The target is a cold-shock protein from Microvirga.

Target sequence: MMTDKVKSYDEAEGFGFIQPDDAGQDVFVNAIAVERAGLSDLVAGQMASFDTFIDRRSGMIAIHDVEAA

Starting antibody Fv, numbered sequentially along each chain: VH: QVQLQQSGAELVKPGASVKLSCKASGYTFTHYTMHWVKQRPGQGLEWIGEIMIVLDIINYNQIFEGKATLTVDKSSTTAYLQLSSLTSEDSAVYYCARENYFIIAMDYWGQGTSVTVSS VL: DIVMTQSPSSLTVTAGEKVTMTCKSSQSLFSSSLNKNLLTWYQQIPGQPPKLLIYWASTRYSGVPDRFTGSGSGTDFTLTISSVQAEDLAVYYCQNVLTITLTFGVGTKLELK

Here is the predicted structure of the unmutated complex.
């Protein structure tokens, strides 16, 4: 798992982003991952621990598992 | 309770178009990807395509490009499959199915809509 | 596109027997980023829609009886039913969920004597 800061999360739309330390592409956060962590939202600047994968349909780097750090 | 309620059976003429609906309830519609799957009588399952609703990303199985069109209406939590230029090869049961992003599988399926194309 | 080959096409067994069916993909279904094999099994009872049985090749979906076991990796996968029950009469489909185009096997039909 990696740990980085939440860039944004829109609870109403059910998605967000984490900006990685290495100035790489933002990591997409899906509401399903947030809900699985027992959370209703994430807050910008919050530290989160996460695993990533390449989402086949978008080609983005996306969260598979997330925890509040 | 997650439910995918599909529209009723269709009896249509060759060359026509039909638009099938899949009304979702019991979950947050935009958080999941909706798939459509074709099954001809006595045959296996064929993936038509998907729409990832939150990002409006649509992917089609190449064999259905030009045949199928996937849309959604977020306000009514309804997914649609439009089939154009119908032939007898389009006679089938059509399913909508929700994908759970974490498990990467279709965890809930609609009851199916039968389409019969008759001359 | 990844071709999914299931065998046998059908099999007939007595209730209580162990059955094994196979699914082979034309390319590996292993995802290194998820550390999972992205192979899904569905059960379709006659007259019903498919329902999810196994995901990630070997994880049973909620409510699926313990008699169902998924195994295998890479290109070779197996679904085993340890003691077949009357309600297991169905067609079983494997599915590639690794690539943009999702593909199903043609199915294995399970019949009881």
């Amino acid at each position: 798992m990696m740990t980085d800061k939440v860039k944004s999360y829109d609870e109403a739309e059910g998605f967000g982003f984490i900006q990685p330390d290495d100035a790489g592409q933002d990591v997409f956060v899906n509401a399903i991952a947030v809900e699985r962590a027992g959370l209703s939202d994430l807050v910008a600047g919050q530290m989160a621990s996460f695993d990533t994968f390449i989402d086949r349909r978008s080609g983005m780097i996306a969260i598979h598992d997330v925890e509040a750090a | 309770q997650v439910q995918l309620q599909q529209s009723g059976a269709e009896l249509v003429k060759p060359g026509a178009s039909v638009k099938l609906s899949c009304k979702a309830s019991g979950y947050t519609f935009t958080h999941y990807t909706m798939h459509w799957v074709k099954q001809r009588p006595g045959q296996g399952l064929e993936w038509i395509g998907e729409i990832m609703i939150v990002l409006d990303i649509i992917n089609y199985n190449q064999i259905f490009e030009g045949k199928a069109t996937l849309t959604v209406d977020k306000s009514s939590t309804t997914a649609y499959l439009q089939l154009s230029s119908l032939t007898s090869e389009d006679s089938a049961v059509y399913y909508c199915a929700r994908e759970n992003y974490f498990i990467i599988a279709m965890d809930y399926w609609g009851q199916g809509t039968s389409v019969t194309v008759s001359s | 596109d990844i071709v999914m080959t299931q065998s046998p096409s059908s099999l007939t067994v007595t209730a209580g027997e162990k059955v094994t069916m196979t699914c082979k993909s034309s390319q590996s279904l292993f995802s290194s980023s998820l550390n999972k094999n992205l192979l899904t099994w569905y059960q379709q009872i006659p007259g019903q829609p498919p329902k999810l049985l196994i995901y990630w090749a070997s994880t049973r979906y909620s409510g699926v009886p313990d008699r169902f076991t998924g195994s295998g990796s890479g290109t070779d996968f197996t679904l085993t039913i340890s003691s077949v029950q009357a309600e297991d009469l169905a067609v079983y489909y494997c599915q590639n969920v690794l690539t943009i185009t999702l593909t199903f096997g043609v199915g294995t039909k399970l019949e009881l004597k």

All structures and binding outcomes here are computed predictions, and none comes from an experiment.

## Round 1: VL L102T

Incorporating VL L102T is predicted to reduce affinity. The original leucine, in CDR-L3, rests against target R56, and the mutant gives no reliable bound structure. A shorter, more polar threonine probably covers the arginine's hydrocarbon stem less well, so leucine stays.

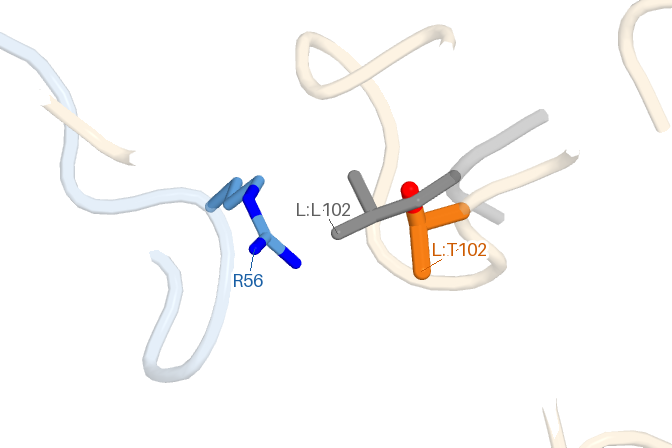
VL L102T beside target R56, with the old side chain gray, the new one orange and target residues blue. In every panel, a dashed line is a polar contact in that particular model; the discussion ignores those that don't recur across predictions.

## Round 2: VH L55G, VH F102W, VL I100Y

Versus the best design so far, the variant with VH L55G, VH F102W and VL I100Y is the weaker predicted binder. Beforehand, VH L55 touches target F28, VH F102 lies against target R36 and H64, and the VL I100 backbone hydrogen-bonds to target R56. The mutant cannot be placed with confidence, so all three are dropped without a clear culprit.

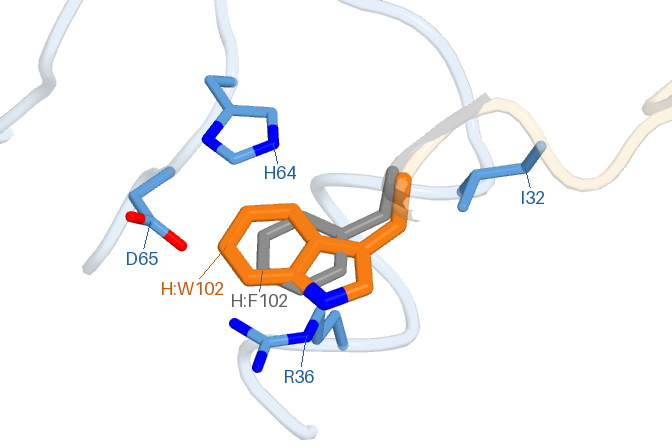
VH F102W with target I32, R36, H64 and D65.

## Round 3: VH H35Q

Following VH H35Q, the complex shows essentially unchanged predicted binding. Either side chain only grazes target R56. Around target R57, VH T33 gains packing and VH N59 a hydrogen bond, while VH E50 loses a salt bridge. These shifts may cancel out, and histidine stays.

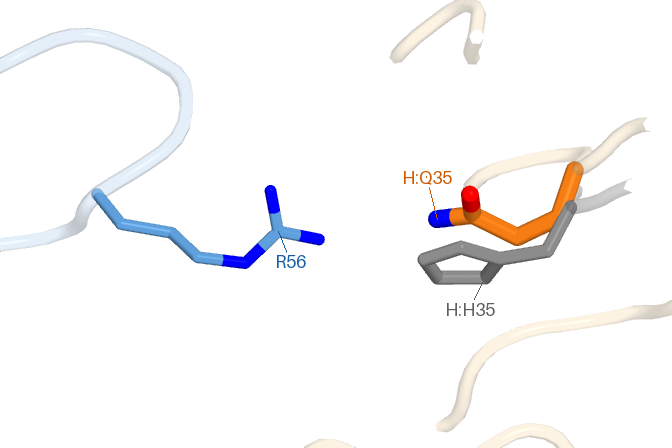
VH H35Q near target R56.

## Round 4: VH I103E

In terms of predicted binding, VH I103E is an improvement over the best design so far. Neither residue holds a steady target contact at this CDR-H3 position, and the only new interaction is a hydrogen bond from VL S33 to the backbone of target I54. Negative charge may suit this arginine-bearing surface, but the contacts do not settle the cause. The mutation is kept.

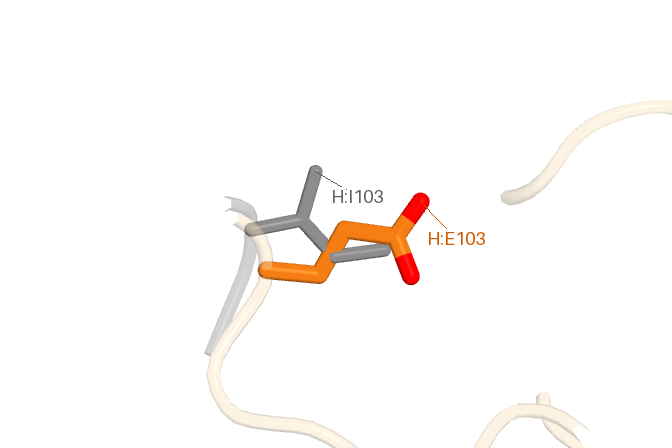
VH I103E, with no target residue close enough to draw.

## Round 5: VH I57G

If this binder is edited by VH I57G, it is expected to bind less strongly. The CDR-H2 isoleucine packs against target S58, which glycine cannot do. Elsewhere, VH F102 gains target I32 and A33, but VH Y101 loses target I32 and VL W56 loses target H64. Lost packing and a looser loop are plausible causes, and isoleucine stays.

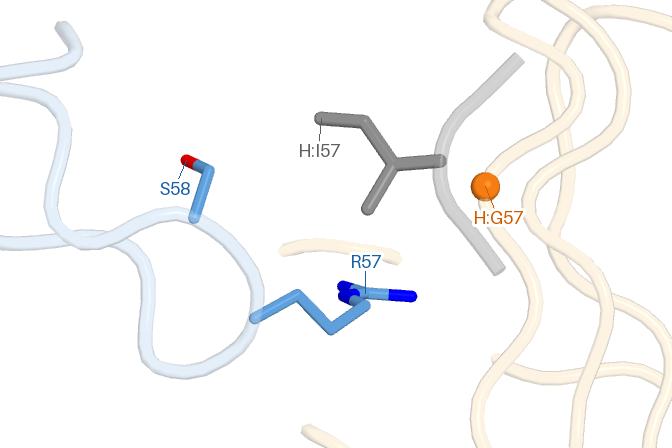
VH I57G beside target R57 and S58.

## Round 6: VH L55I, VL S33P

Incorporating VH L55I and VL S33P is predicted to reduce affinity sharply, and no dependable pose emerges. Isoleucine branches closer to the backbone, which could spoil leucine's fit against target F28. Proline lacks both hydrogen-bond donors of VL S33, which contacts target F53 and bonds to the target I54 backbone. Either could be responsible, and both are discarded.

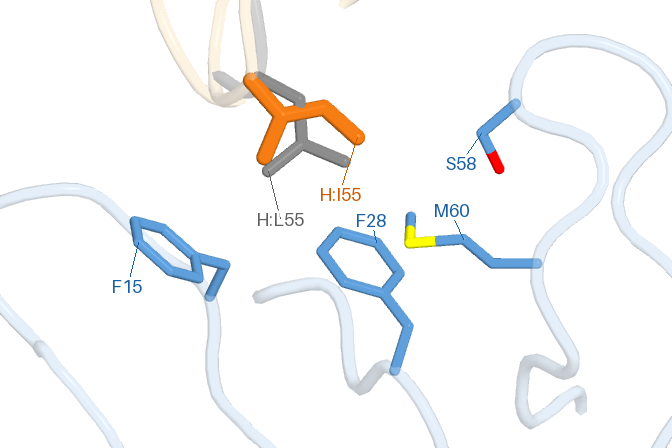
VH L55I with target F15, F28, S58 and M60.

## Round 7: VH Y101F, VH F102A, VL L34A

Versus the best design so far, the VH Y101F, VH F102A and VL L34A variant is predicted to be the weaker binder. VH F101 touches more target residues than tyrosine did, including F28, D55 and A62, but loses target I32 and the hydrogen bond to the target I63 backbone. VH A102 keeps target H64 but not R36, while VL A34 gives up target H64 and only brushes F53. Broader contact at one position apparently cannot offset these losses, so none is kept.

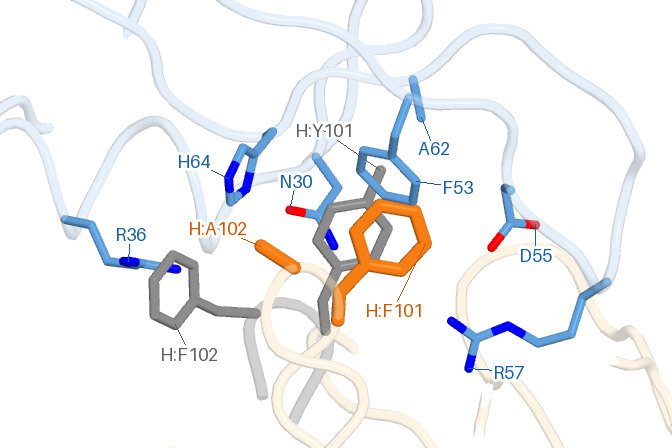
VH Y101F and F102A with target N30, R36, F53, R57 and H64.

## Round 8: VH E99S, VH Y101F

Following VH E99S and VH Y101F, the complex shows severely impaired predicted binding, with no trustworthy pose. Serine removes the charge that pairs with target R56 and R57, and phenylalanine again removes the hydroxyl available to the target I63 backbone. Losing the salt bridges is a plausible cause, though it is not tested alone. Both mutations are dropped.

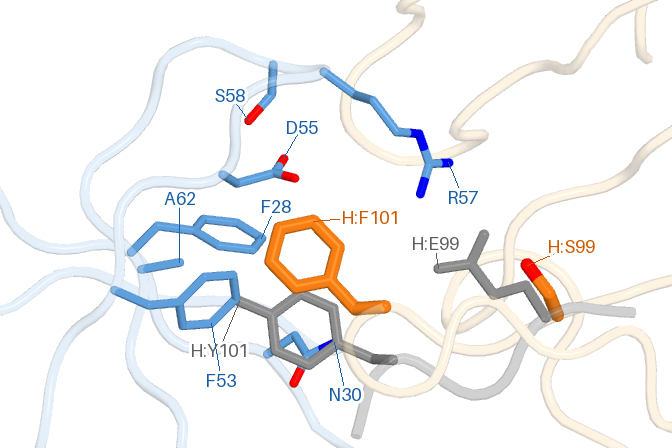
VH E99S and Y101F with target F28, N30, F53, D55 and R57.

## Round 9: VH L55D, VH F102L, VL L98R

In terms of predicted binding, combining VH L55D, VH F102L and VL L98R is a step backward. The set puts a charge where leucine met target F28, removes the ring beside target R36 and H64, and adds positive charge near target R56. Each could be unfavorable, but the bound structure is too uncertain to tell. None carries forward.

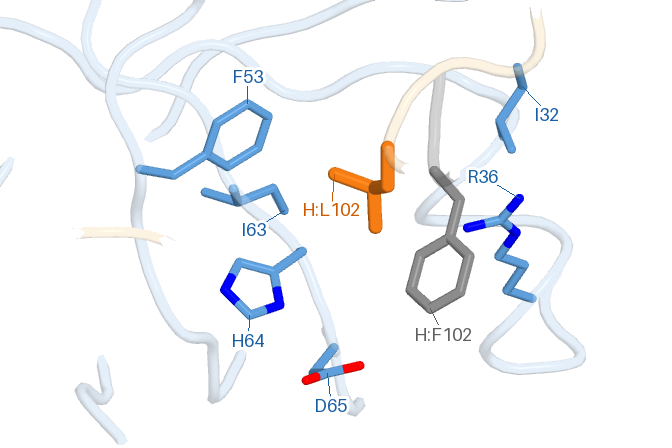
VH F102L with target I32, R36, F53 and H64.

## Round 10: VH E99D

If this binder is edited by VH E99D, it is expected to bind more strongly. Glutamate bridges target R56 and R57, whereas the shorter aspartate pairs only with R57. That arginine gains packing from VH T33 and hydrogen bonds with VH N59 and Y101, while losing its polar links to VH T33 and E50. VH H31 also loses a hydrogen bond to target E35. The shorter acid may seat target R57 better despite fewer salt bridges, and it is kept.

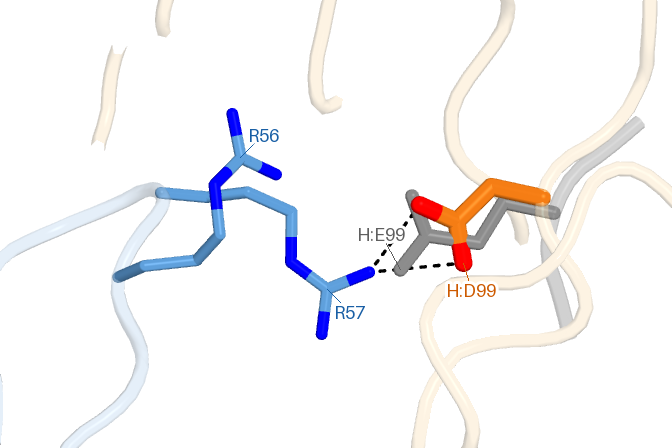
VH E99D with target R56 and R57.

## Round 11: VH H31Y, VH Y101V, VH F102D

Incorporating VH H31Y, VH Y101V and VH F102D is predicted to reduce affinity. VH Y31 adds contact with target G14, but VH V101 no longer reaches target I32 or F53. VH D102 trades broad packing, including target F53 and H64, for a salt bridge with target R36. Meanwhile, VH E103 loses the bridge it has by now formed with that arginine, and VH D99 loses its bridge to target R57. Removing both CDR-H3 rings probably costs more than the new contacts return, and the set is dropped.

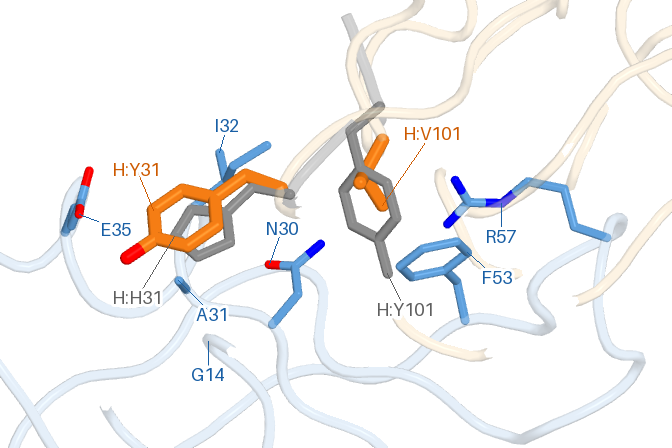
VH H31Y and Y101V with target G14, N30, I32, F53 and R57.

## Round 12: VH M52Y, VH I104Y

Versus the best design so far, the VH M52Y and VH I104Y variant is the stronger predicted binder. VH Y52 gives up methionine's contact with target F28 to lie against target R57 and hydrogen-bond to target N30, which also gains a bond with the VH H31 backbone. Where isoleucine only touched target R56, VH Y104 packs against both R56 and R57 and hydrogen-bonds to target D55 and the R56 backbone.

Tyrosine seems well suited here, offering a flat face to arginine and a hydroxyl to polar neighbors. Both mutations are kept and share the credit.

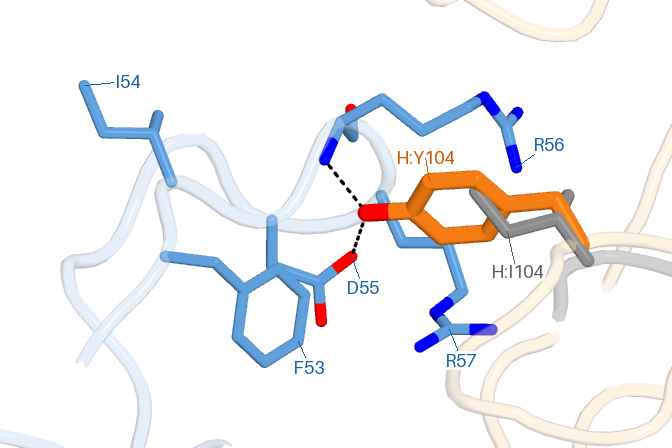
VH I104Y with target D55, R56 and R57.

## Round 13: VH T33H, VH E50D

Following VH T33H and VH E50D, the complex shows impaired predicted binding. VH H33 still touches target R57, but VH D50 loses glutamate's salt bridge to target R56, probably for lack of reach. VH Y52 also lets go of target R57, and VH Y104 loses its bond to the target R56 backbone. New contacts with target F15, F28 and N30 apparently do not compensate, so neither mutation is kept.

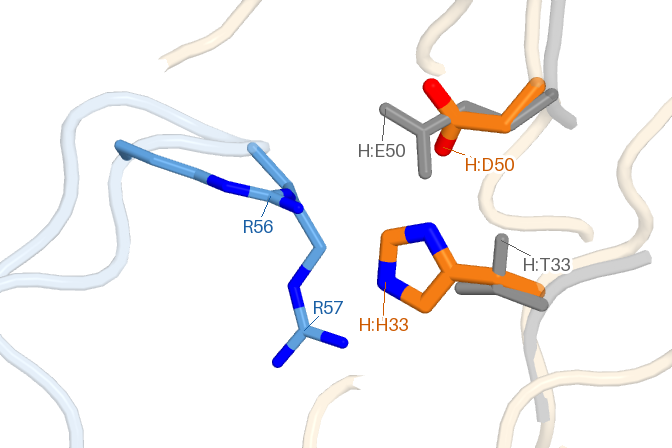
VH T33H and E50D with target R56 and R57.

## Round 14: VH L55F

In terms of predicted binding, VH L55F is a large step backward. The ring keeps leucine's contact with target F28 and adds target F15 and M60. However, VH H31 loses its backbone bond to target N30, and VH Y101 loses target F53. The extra bulk may push other loops out of position. Since smaller and isomeric replacements also appear only in losing combinations, leucine's particular shape may matter, and it stays.

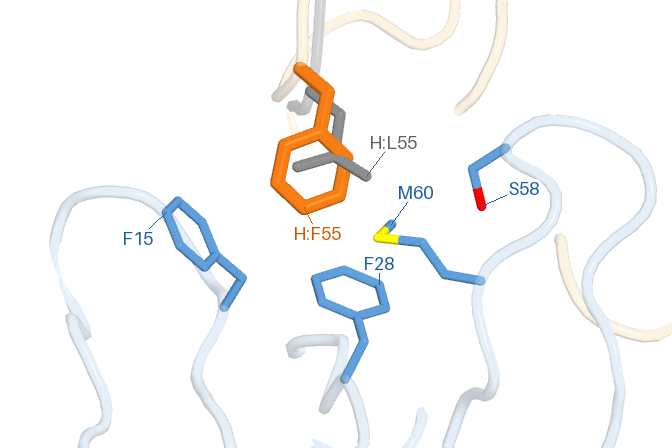
VH L55F with target F15, F28, S58 and M60.

## Round 15: VH F102Y, VL T99R, VL L102M

If this binder is edited by VH F102Y, VL T99R and VL L102M, it is expected to bind more strongly. VH Y102 retains target F53 and H64 but releases I32, A33 and R36. VL R99 preserves the backbone hydrogen bond to target R56, and VL M102 still packs against that arginine, consistent with a need for a longer nonpolar side chain than threonine.

Nearby, the VH N100 backbone bonds to target R36, and VH Y101 regains its bond to the target I63 backbone while losing packing on target R57. The gain may come from this CDR-H3 adjustment, but no mutation is isolated. All three are kept.

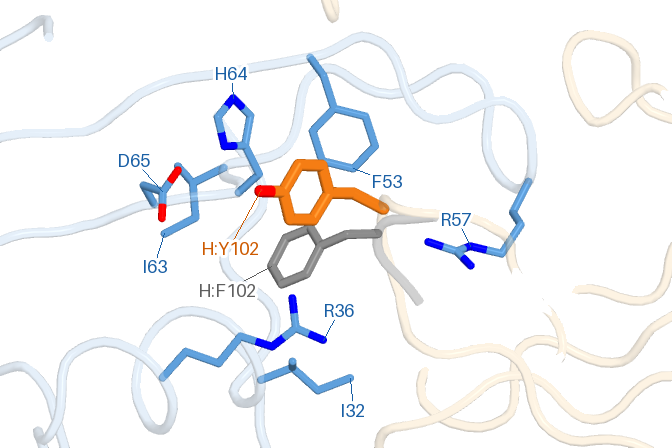
VH F102Y with target I32, R36, F53 and H64.

## The final design

The best design overall carries VH M52Y, E99D, F102Y, I103E and I104Y, plus VL T99R and L102M. It is predicted to bind far better than the start, with a confidently modelled interface.

Final sequence: VH: QVQLQQSGAELVKPGASVKLSCKASGYTFTHYTMHWVKQRPGQGLEWIGEIYIVLDIINYNQIFEGKATLTVDKSSTTAYLQLSSLTSEDSAVYYCARDNYYEYAMDYWGQGTSVTVSS VL: DIVMTQSPSSLTVTAGEKVTMTCKSSQSLFSSSLNKNLLTWYQQIPGQPPKLLIYWASTRYSGVPDRFTGSGSGTDFTLTISSVQAEDLAVYYCQNVLRITMTFGVGTKLELK

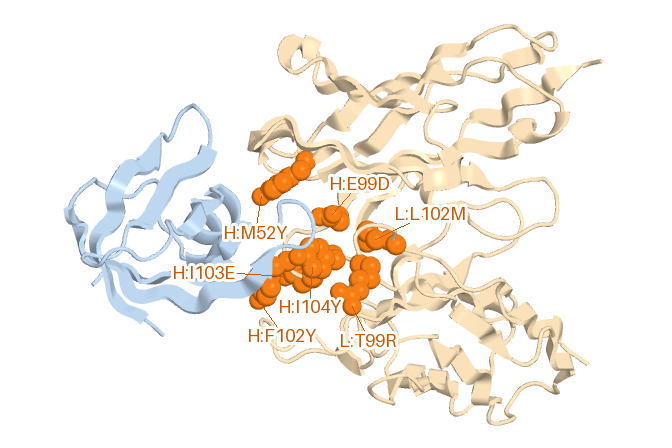
The whole final complex, with the target pale blue, the binder pale orange and side chains that differ from the start as orange spheres.

The predictions favor surrounding target R56 and R57 with acids of the right length: glutamate at VH 50 and aspartate at VH 99. Tyrosines at VH 52 and 104 add packing and hydrogen bonds there, with methionine or leucine at VL 102 covering R56. Glutamate at VH 103 ends up paired with target R36.

Around target F53, the models favor tyrosines at VH 101 and 102, supported by VL S33 and L34. In CDR-H2, they favor VH L55 against target F28 and VH I57 against target S58.

Avoid phenylalanine at VH 55 and glycine at VH 57. On less direct evidence from combined mutations, also avoid neutralizing VH 99, shortening VH 50 or removing the CDR-H3 rings. Extra contacts at one position can come with weaker predicted binding when the neighboring loops lose theirs.